User: The target is a DUF3562 domain-containing protein from Mycobacteriaceae.

Target sequence: MAEIAEEQMIIRIERRLIAMYGHLPPDQVAGAIRNARARFEPSTVRDFIPLLIERRARAELAAAT

Starting nanobody, numbered sequentially along the chain: QVQLQESGGGLVQPGGSLRLSCAASGRSISTFDMSWFRQAPGKEREFVATAYSDDGSTFYADSVQGRFTVSRDNAKNTVYLQMNSLKPEDTAVYYCAIARITRGGSLTPYWGQGTQVTVSS

A model of the two together, with the target as the first chain:
């Protein structure tokens, strides 16, 4: 149940980043999200993980532009 | 060390408004993403809103999008949550929170003590 809520938040973050970086291919946004998810996969403290995923993905995408 | 103290909770009727404050001490909040979470009795803590420190952008849970607004005042070292169009399901203890990444890459959360919001007729 908590894992499903985390996933739903990440999906909303991806949609937000696609809109924010509308000049980049959506697959690039998906890739940045995937990289960030892998970075935080081992963490046991999950409350902040979607927010940290967004921060790391935004940093990757900003560097690409 | 950062210490967080929420205030502004109370009893309000459905459709009403309330503004929560989270005063930080020990460190400036200017470099931290500031988040609100809430926990209703018998339920897991859930995310509400965050104000990102780098560009001032915000992100909200679907259940509060359009009704709640998070903001920060770095001069007062305080973050706010403006809650409009309140519903009974918004009844919860509201927590202000930050997460720090330690030198080793570990995540360390800091939580306030919480403030009770009750939406009832």
């Amino acid at each position: 149940m908590a894992e499903i809520a985390e996933e739903q938040m990440i999906i909303r973050i991806e949609r937000r980043l696609i809109a924010m970086y509308g000049h980049l291919p959506p697959d690039q946004v998906a890739g940045a999200i995937r990289n960030a998810r892998a970075r935080f996969e081992p963490s046991t403290v999950r409350d902040f993980i979607p927010l940290l995923i967004e921060r790391r993905a935004r940093a990757e995408l900003a560097a690409a532009t | 060390q950062v210490q967080l103290q929420e205030s502004g909770g109370g009893l309000v009727q459905p459709g009403g408004s309330l503004r929560l404050s989270c005063a930080a001490s020990g460190r400036s909040i200017s470099t931290f993403d500031m988040s609100w979470f809430r926990q209703a009795p018998g339920k897991e803590r859930e995310f509400v809103a965050t104000a990102y420190s780098d560009d001032g952008s915000t992100f909200y849970a679907d259940s509060v999008q359009g009704r709640f607004t998070v903001s920060r005042d770095n001069a007062k070292n305080t973050v706010y949550l403006q809650m409009n169009s309140l519903k009974p399901e918004d009844t919860a203890v509201y927590y202000c929170a930050i997460a720090r990444i330690t030198r080793g890459g570990s995540l360390t959360p800091y939580w306030g003590q919480g403030t009770q919001v009750t939406v009832s007729s």

Expert: All structures and outcomes here are computed, so each verdict reflects a predicted interface and not a laboratory measurement.

User: The first trial pairs S35E in the nanobody's CDR1 with D54R in CDR2. How does it fare?

Expert: It comes out behind the starting design in the prediction. Originally, binder Ser35 just grazes target Phe48 and Leu51, while binder Asp54 forms salt bridges with target Arg55 and Arg58. The variant has no reliable pose, so its contacts are unknown. Arginine facing arginines could be repelled, and glutamate may be unwelcome beside hydrophobic residues, but the effects cannot be separated.

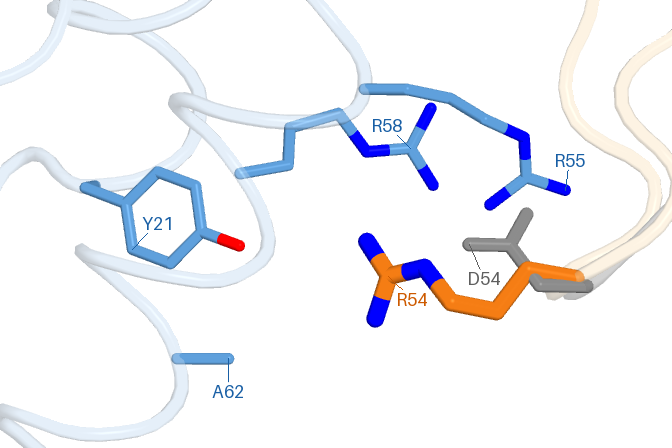
D54R, laid onto the earlier design's pose near target Arg55 and Arg58, with the old side chain gray, the new one orange and target residues blue. Only one of the repeated predictions is pictured each time, with dashes for its possible hydrogen bonds; some don't hold up in repeat predictions, and the text doesn't count them.

User: What about D33Q, in CDR1?

Expert: This replacement falls behind in the prediction. Binder Asp33 lies against target Arg55 and forms a salt bridge with it. With glutamine, the complex cannot be placed with confidence. Glutamine is longer and uncharged, so the loss of that charge pairing is a plausible cause.

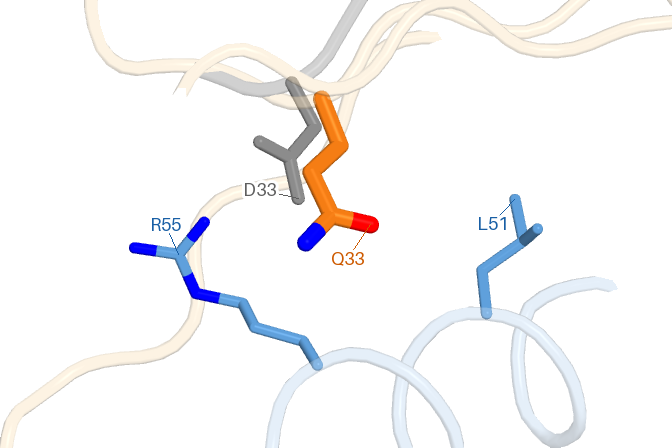
D33Q beside target Leu51 and Arg55.

User: And S35V together with S57Y in CDR2?

Expert: The prediction puts the pair behind. Binder Ser57 donates or accepts hydrogen bonds through a small hydroxyl and here pairs with target Arg58, while binder Ser35 sits at the fringe of target Phe48 and Leu51. No dependable pose emerges for the variant. Either larger side chain might crowd the interface, though that is conjecture.

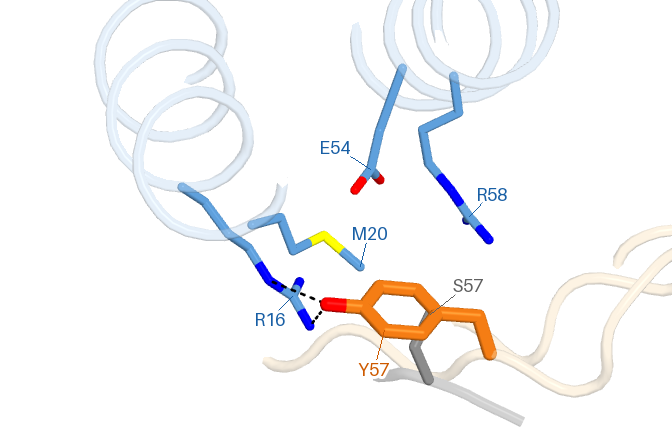
S57Y with target Arg16, Met20, Glu54 and Arg58.

User: Next is D54K with L107R in CDR3. What happens?

Expert: It also comes out behind, with the binding arrangement uncertain. Lysine reverses the charge of binder Asp54, which pairs with target Arg55 and Arg58. Arginine puts a charge where binder Leu107 nestles among target Val45, Phe48 and Leu52. Either could be costly.

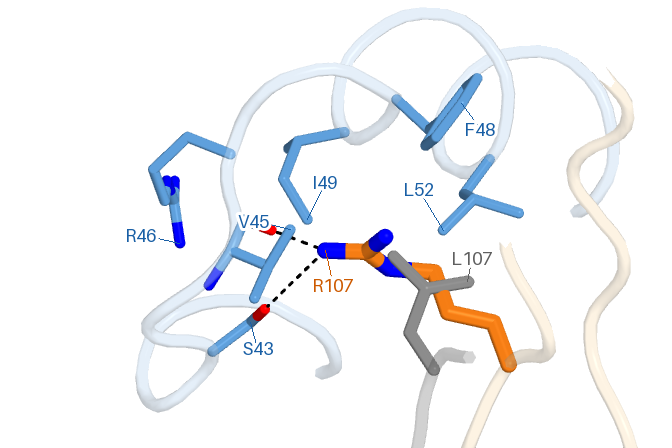
L107R near target Val45, Phe48, Ile49 and Leu52.

User: What do D54Q and L107I do at those same positions?

Expert: They come out far ahead in the prediction, and this design becomes the baseline. Binder Ile107 keeps leucine's contacts with target Val45 and Leu52, though not with Phe48. Binder Gln54 has no stable contact, so the aspartate's salt bridges are gone, and binder Ser53 loses its hydrogen bond to target Arg55. These losses do not explain the gain. Isoleucine's branched shape may suit the hydrophobic patch, but neither replacement is tested alone.

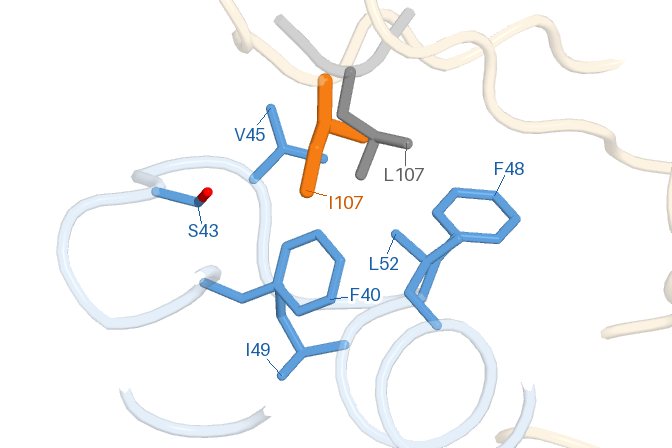
L107I among target Phe40, Val45, Phe48, Ile49 and Leu52.

User: How does T50N, in CDR2, compare with that baseline?

Expert: It moves ahead in the prediction and is carried forward. Binder Asn50 rests against target Leu51, just as threonine does. The differences lie nearby: binder Ser53 regains its hydrogen bond to target Arg55, and binder Gln54 now lies against that arginine. Asparagine may let CDR2 settle more favorably on this helix.

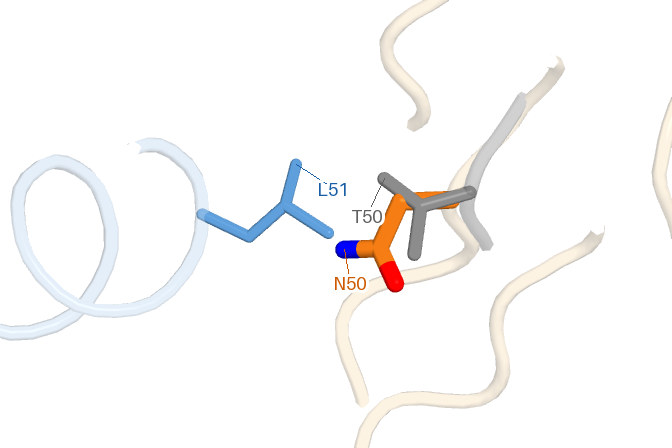
T50N next to target Leu51.

User: Then what of N50Y with G105N in CDR3?

Expert: This pair lands behind the baseline. Binder Tyr50 keeps the contact with target Leu51 and adds a hydrogen bond to the backbone of target Asp47. Binder Asn105 leans on target Arg39, which glycine only brushes. However, binder Ser53 and Gln54 let go of target Arg55, and binder Ile101 loses a contact it has in the baseline with target Phe40. The added bulk may shift the loops, with either replacement responsible.

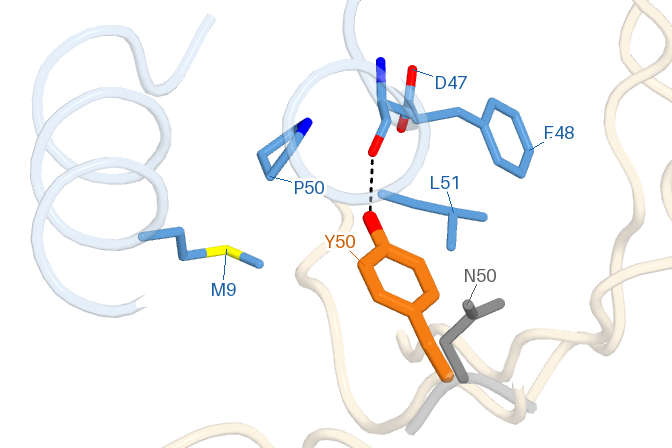
N50Y near target Asp47, Phe48, Pro50 and Leu51.

User: What is the outcome for N50T with I107Y?

Expert: The prediction leaves it far behind. Binder Tyr107 keeps isoleucine's partners, target Val45 and Leu52, adds Phe48 and Ile49, and hydrogen-bonds to the Val45 backbone. Binder Thr50 still meets target Leu51, and binder Ser57 gains a hydrogen bond to target Arg16. Yet binder Asp33, Ser53 and Gln54 all lose contacts with target Arg55. Since threonine undoes an earlier gain, tyrosine cannot take all the blame.

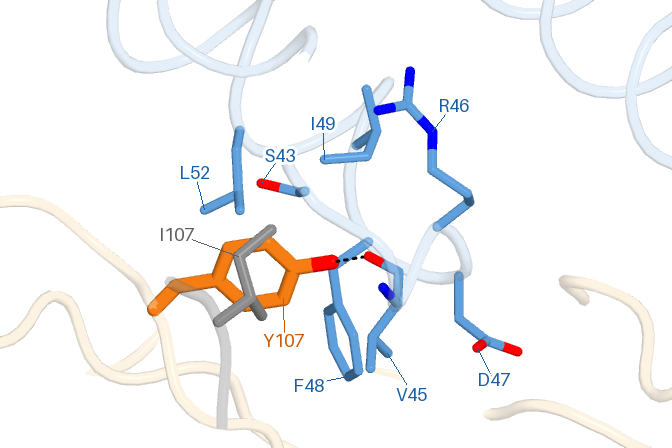
I107Y with target Val45, Phe48, Ile49 and Leu52.

User: How does A99I, in CDR3, turn out?

Expert: Far behind the baseline in the prediction. Binder Ala99 touches target Phe48, and isoleucine reaches target Leu52 as well. Meanwhile, binder Asp33 no longer sits snugly against target Arg55, and binder Ile101 leaves target Phe40. The larger side chain seems to wedge neighboring contacts apart.

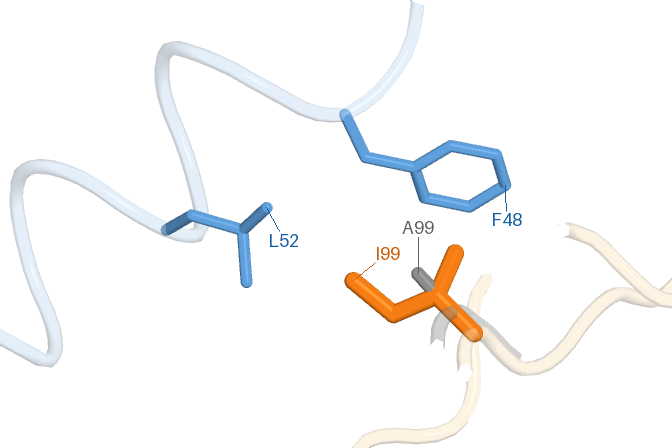
A99I facing target Phe48 and Leu52.

User: And A99L?

Expert: Leucine comes out far behind too. It likewise extends alanine's contact with target Phe48 to Leu52, while binder Asp33 and Gln54 lose their close fit to target Arg55 and binder Ile101 loses target Phe40. Similar results from differently branched side chains suggest that size is the problem.

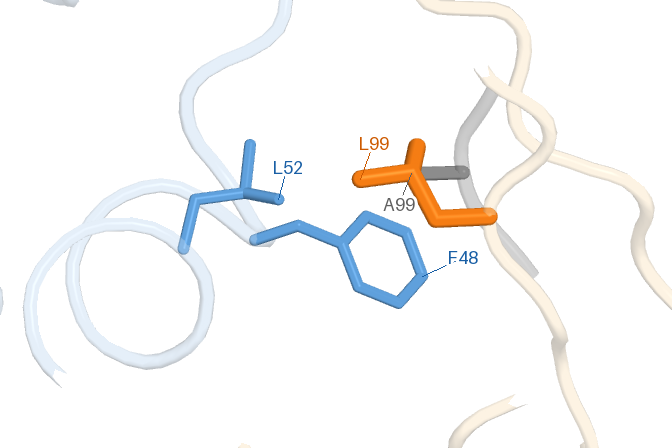
A99L facing target Phe48 and Leu52.

User: What does D33L do?

Expert: It drops far behind in the prediction. Binder Leu33 touches target Leu51, Leu52 and Arg55, and binder Phe59 picks up target Leu51. But aspartate's salt bridge to target Arg55 disappears, along with the hydrogen bond from binder Ser53. Together with the glutamine result, this suggests that position 33 needs its negative charge more than extra hydrophobic contact.

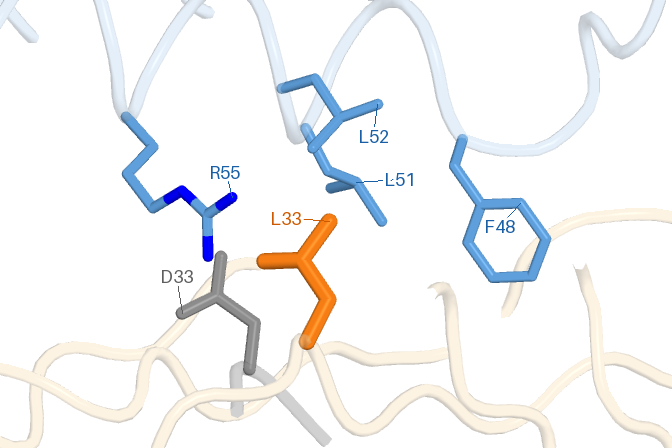
D33L with target Phe48, Leu51, Leu52 and Arg55.

User: Now Q54D is combined with I101V in CDR3. Where does that stand?

Expert: It comes out ahead in the prediction and becomes the baseline. Where glutamine only lies against target Arg55, binder Asp54 restores the salt bridges to target Arg55 and Arg58. Binder Val101 keeps target Leu52 but gives up Phe40. Binder Ser57 switches its hydrogen bond from target Arg58 to Arg16, and binder Ser53 loses its bond to target Arg55. The restored charge pairing is an attractive explanation, although valine may contribute.

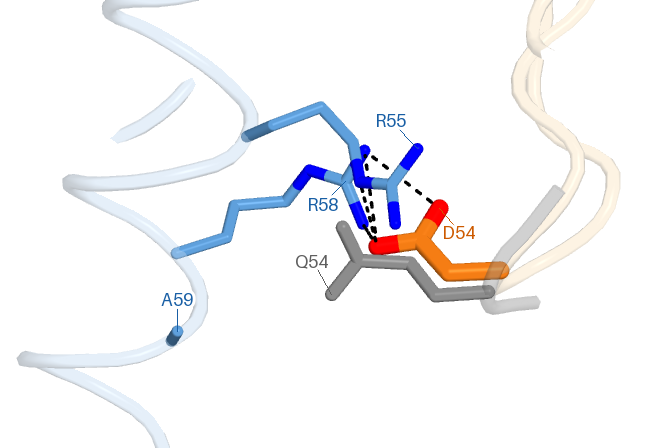
Q54D near target Arg55, Arg58 and Ala59.

User: How about I107P?

Expert: The prediction places proline far behind. Binder Ile107 spans target Val45 and Leu52, whereas proline reaches only Leu52. Binder Ser53 recovers its hydrogen bond to target Arg55, evidently without making up the difference. Proline probably covers too little of the patch, and its ring may also constrain CDR3.

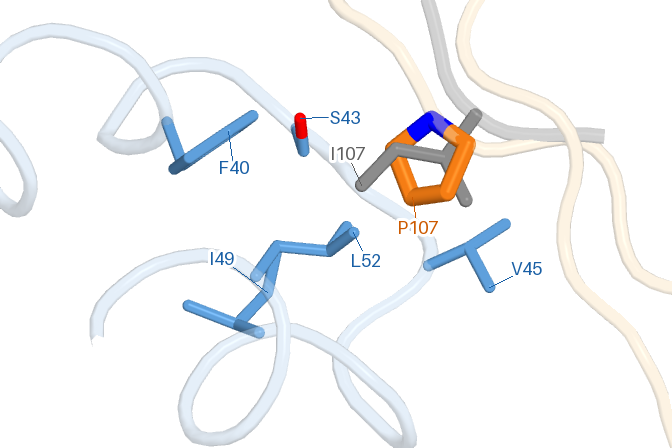
I107P near target Phe40, Val45, Ile49 and Leu52.

User: What comes of Y52A in CDR2 with G105N?

Expert: This design finishes far behind the baseline. Binder Tyr52 lies across target Leu51, Glu54 and Arg55 and hydrogen-bonds to Glu54, while alanine scarcely reaches target Arg55 and Arg58. Binder Ser57 also loses its bond to target Arg16. In CDR3, binder Asn105 turns glycine's glancing contacts with target Arg39 and Phe40 into close ones, with a hydrogen bond to Arg39, and binder Ile107 gains target Phe40. Removing the tyrosine looks costly, but Asn105 appears in an earlier losing pair too.

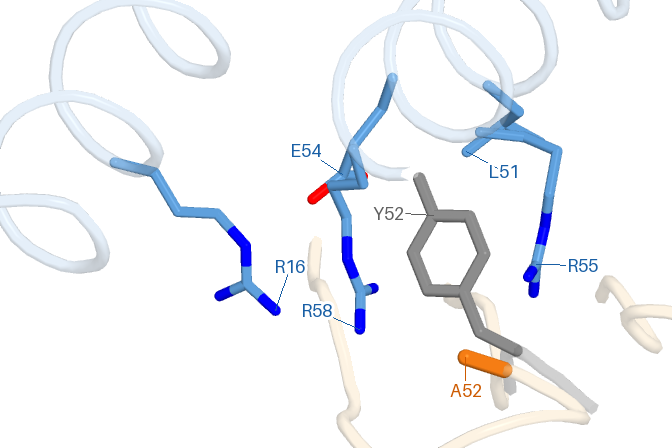
Y52A with target Leu51, Glu54, Arg55 and Arg58.

User: And D54E with I107V?

Expert: They come out behind in the prediction. Binder Glu54 keeps the salt bridge to target Arg55 but loses the one to Arg58. Binder Val107 touches target Val45 and Leu52, as isoleucine does. Binder Ser53 regains its bond to target Arg55, and binder Ser57 swaps target Arg16 for Arg58. Glutamate's extra length may misplace the charge, though this trial alone cannot show that.

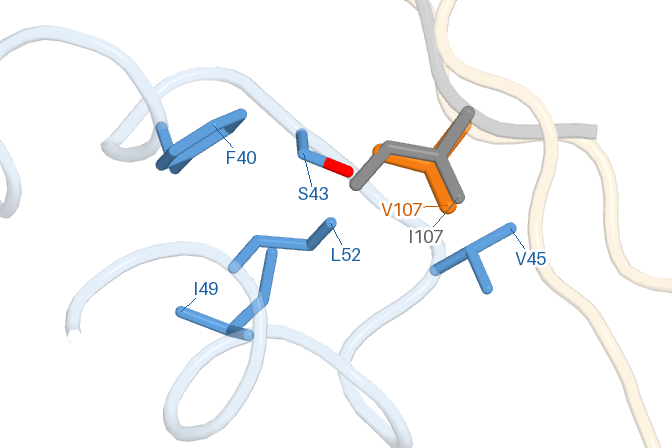
I107V near target Val45, Ile49 and Leu52.

User: What happens with F59Y in CDR2 plus A99G?

Expert: The pair comes out about level with the baseline, which stays. Binder Tyr59 keeps phenylalanine's contacts with target Met9, Ile13 and Arg16, but not Arg12. Binder Gly99 only skims target Phe48 and Leu52. Hydrogen bonds reshuffle: binder Tyr52 trades target Glu54 for the backbone of target Leu51, binder Ser53 gains target Arg55, and binder Ser57 and Tyr60 lose target Arg16 and Arg12, respectively. Both replacements may be tolerated, or their effects may cancel.

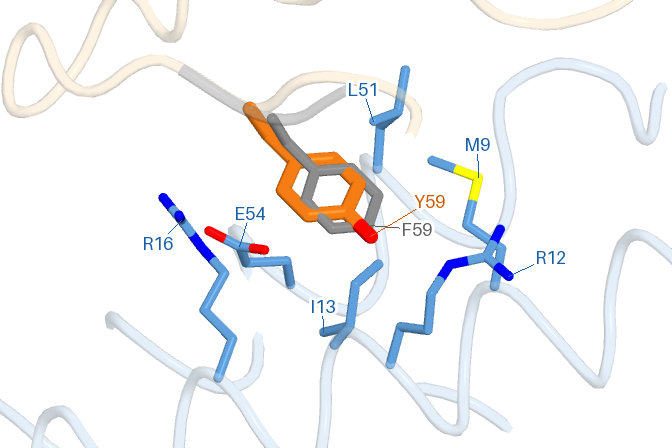
F59Y with target Met9, Arg12, Ile13 and Arg16.

User: What does I107V do alone?

Expert: It roughly ties in the prediction, so isoleucine is kept. Binder Val107 holds the same contacts with target Val45 and Leu52, suggesting that the smaller branched side chain suffices. This also points to Glu54 as the likelier liability in the earlier D54E and I107V pair.

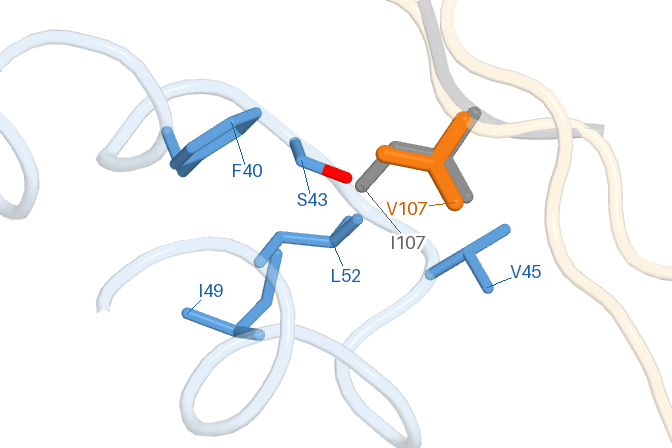
I107V with target Phe40, Ser43, Val45, Ile49 and Leu52.

User: How do D54S and A99F fare?

Expert: They come out far behind in the prediction. Binder Ser54 makes no lasting contact, forfeiting aspartate's salt bridges to target Arg55 and Arg58. Binder Phe99 reaches beyond target Phe48 to Leu51 and Leu52, while binder Tyr52 slips off target Arg55. Crowding at position 99 would fit the earlier trials, but the lost charge may matter too.

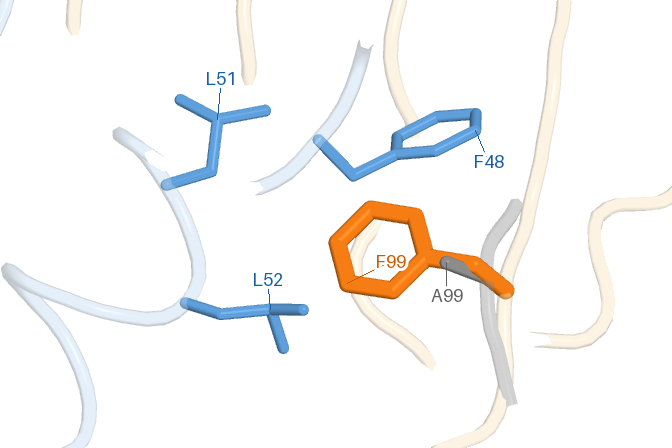
A99F against target Phe48, Leu51 and Leu52.

User: Which design is best overall?

Expert: The baseline reached with Q54D and I101V. With position 54 back to aspartate, it differs from the start by T50N, I101V and L107I. It comes out far ahead of the start in the prediction, although its modelled interface is only moderately confident.

Its sequence is: QVQLQESGGGLVQPGGSLRLSCAASGRSISTFDMSWFRQAPGKEREFVANAYSDDGSTFYADSVQGRFTVSRDNAKNTVYLQMNSLKPEDTAVYYCAIARVTRGGSITPYWGQGTQVTVSS

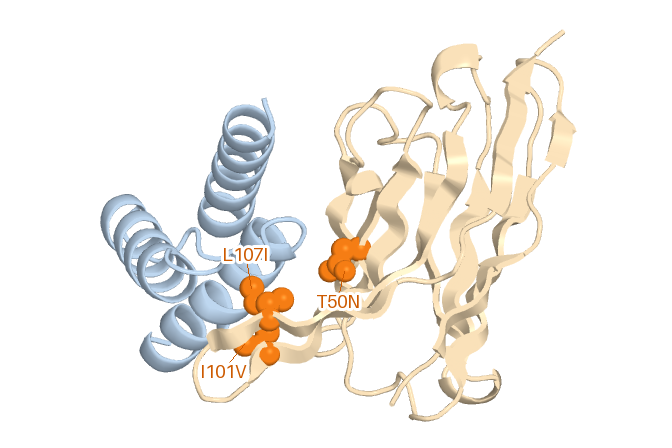
The whole final complex, with the target pale blue, the binder pale orange and side chains that differ from the start as orange spheres.

User: So what does this target want from a binder?

Expert: The predictions favor acidic side chains facing its arginines. Binder Asp33 pairs with target Arg55 and has the clearest support. Binder Asp54 bridges target Arg55 and Arg58, though a design with glutamine there also advances. Binder Asp55 and Asp62, both untested, pair with target Arg58 and Arg12, respectively.

They also favor compact side chains over the target's hydrophobic patch of Val45, Phe48, Leu51 and Leu52: on the binder, asparagine at 50, a small residue such as alanine at 99, isoleucine or valine at 107, and possibly valine at 101.

Aromatic residues supply the surrounding contacts. Binder Tyr52 lies along the helix bearing target Glu54, and binder Phe59 covers the one bearing target Met9 and Ile13. Framework Phe37, Phe47 and Trp111 of the binder, never varied, meet the target around Phe48 and Leu51.

On the binder, the predictions argue against neutralizing Asp33, enlarging Ala99 or placing proline at 107. With less certainty, because these come from paired replacements, they disfavor positive charge at 54 or 107, tyrosine at 50 or 107, and trimming Tyr52. Added contacts repeatedly fail to pay off when the fit around target Arg55 suffers.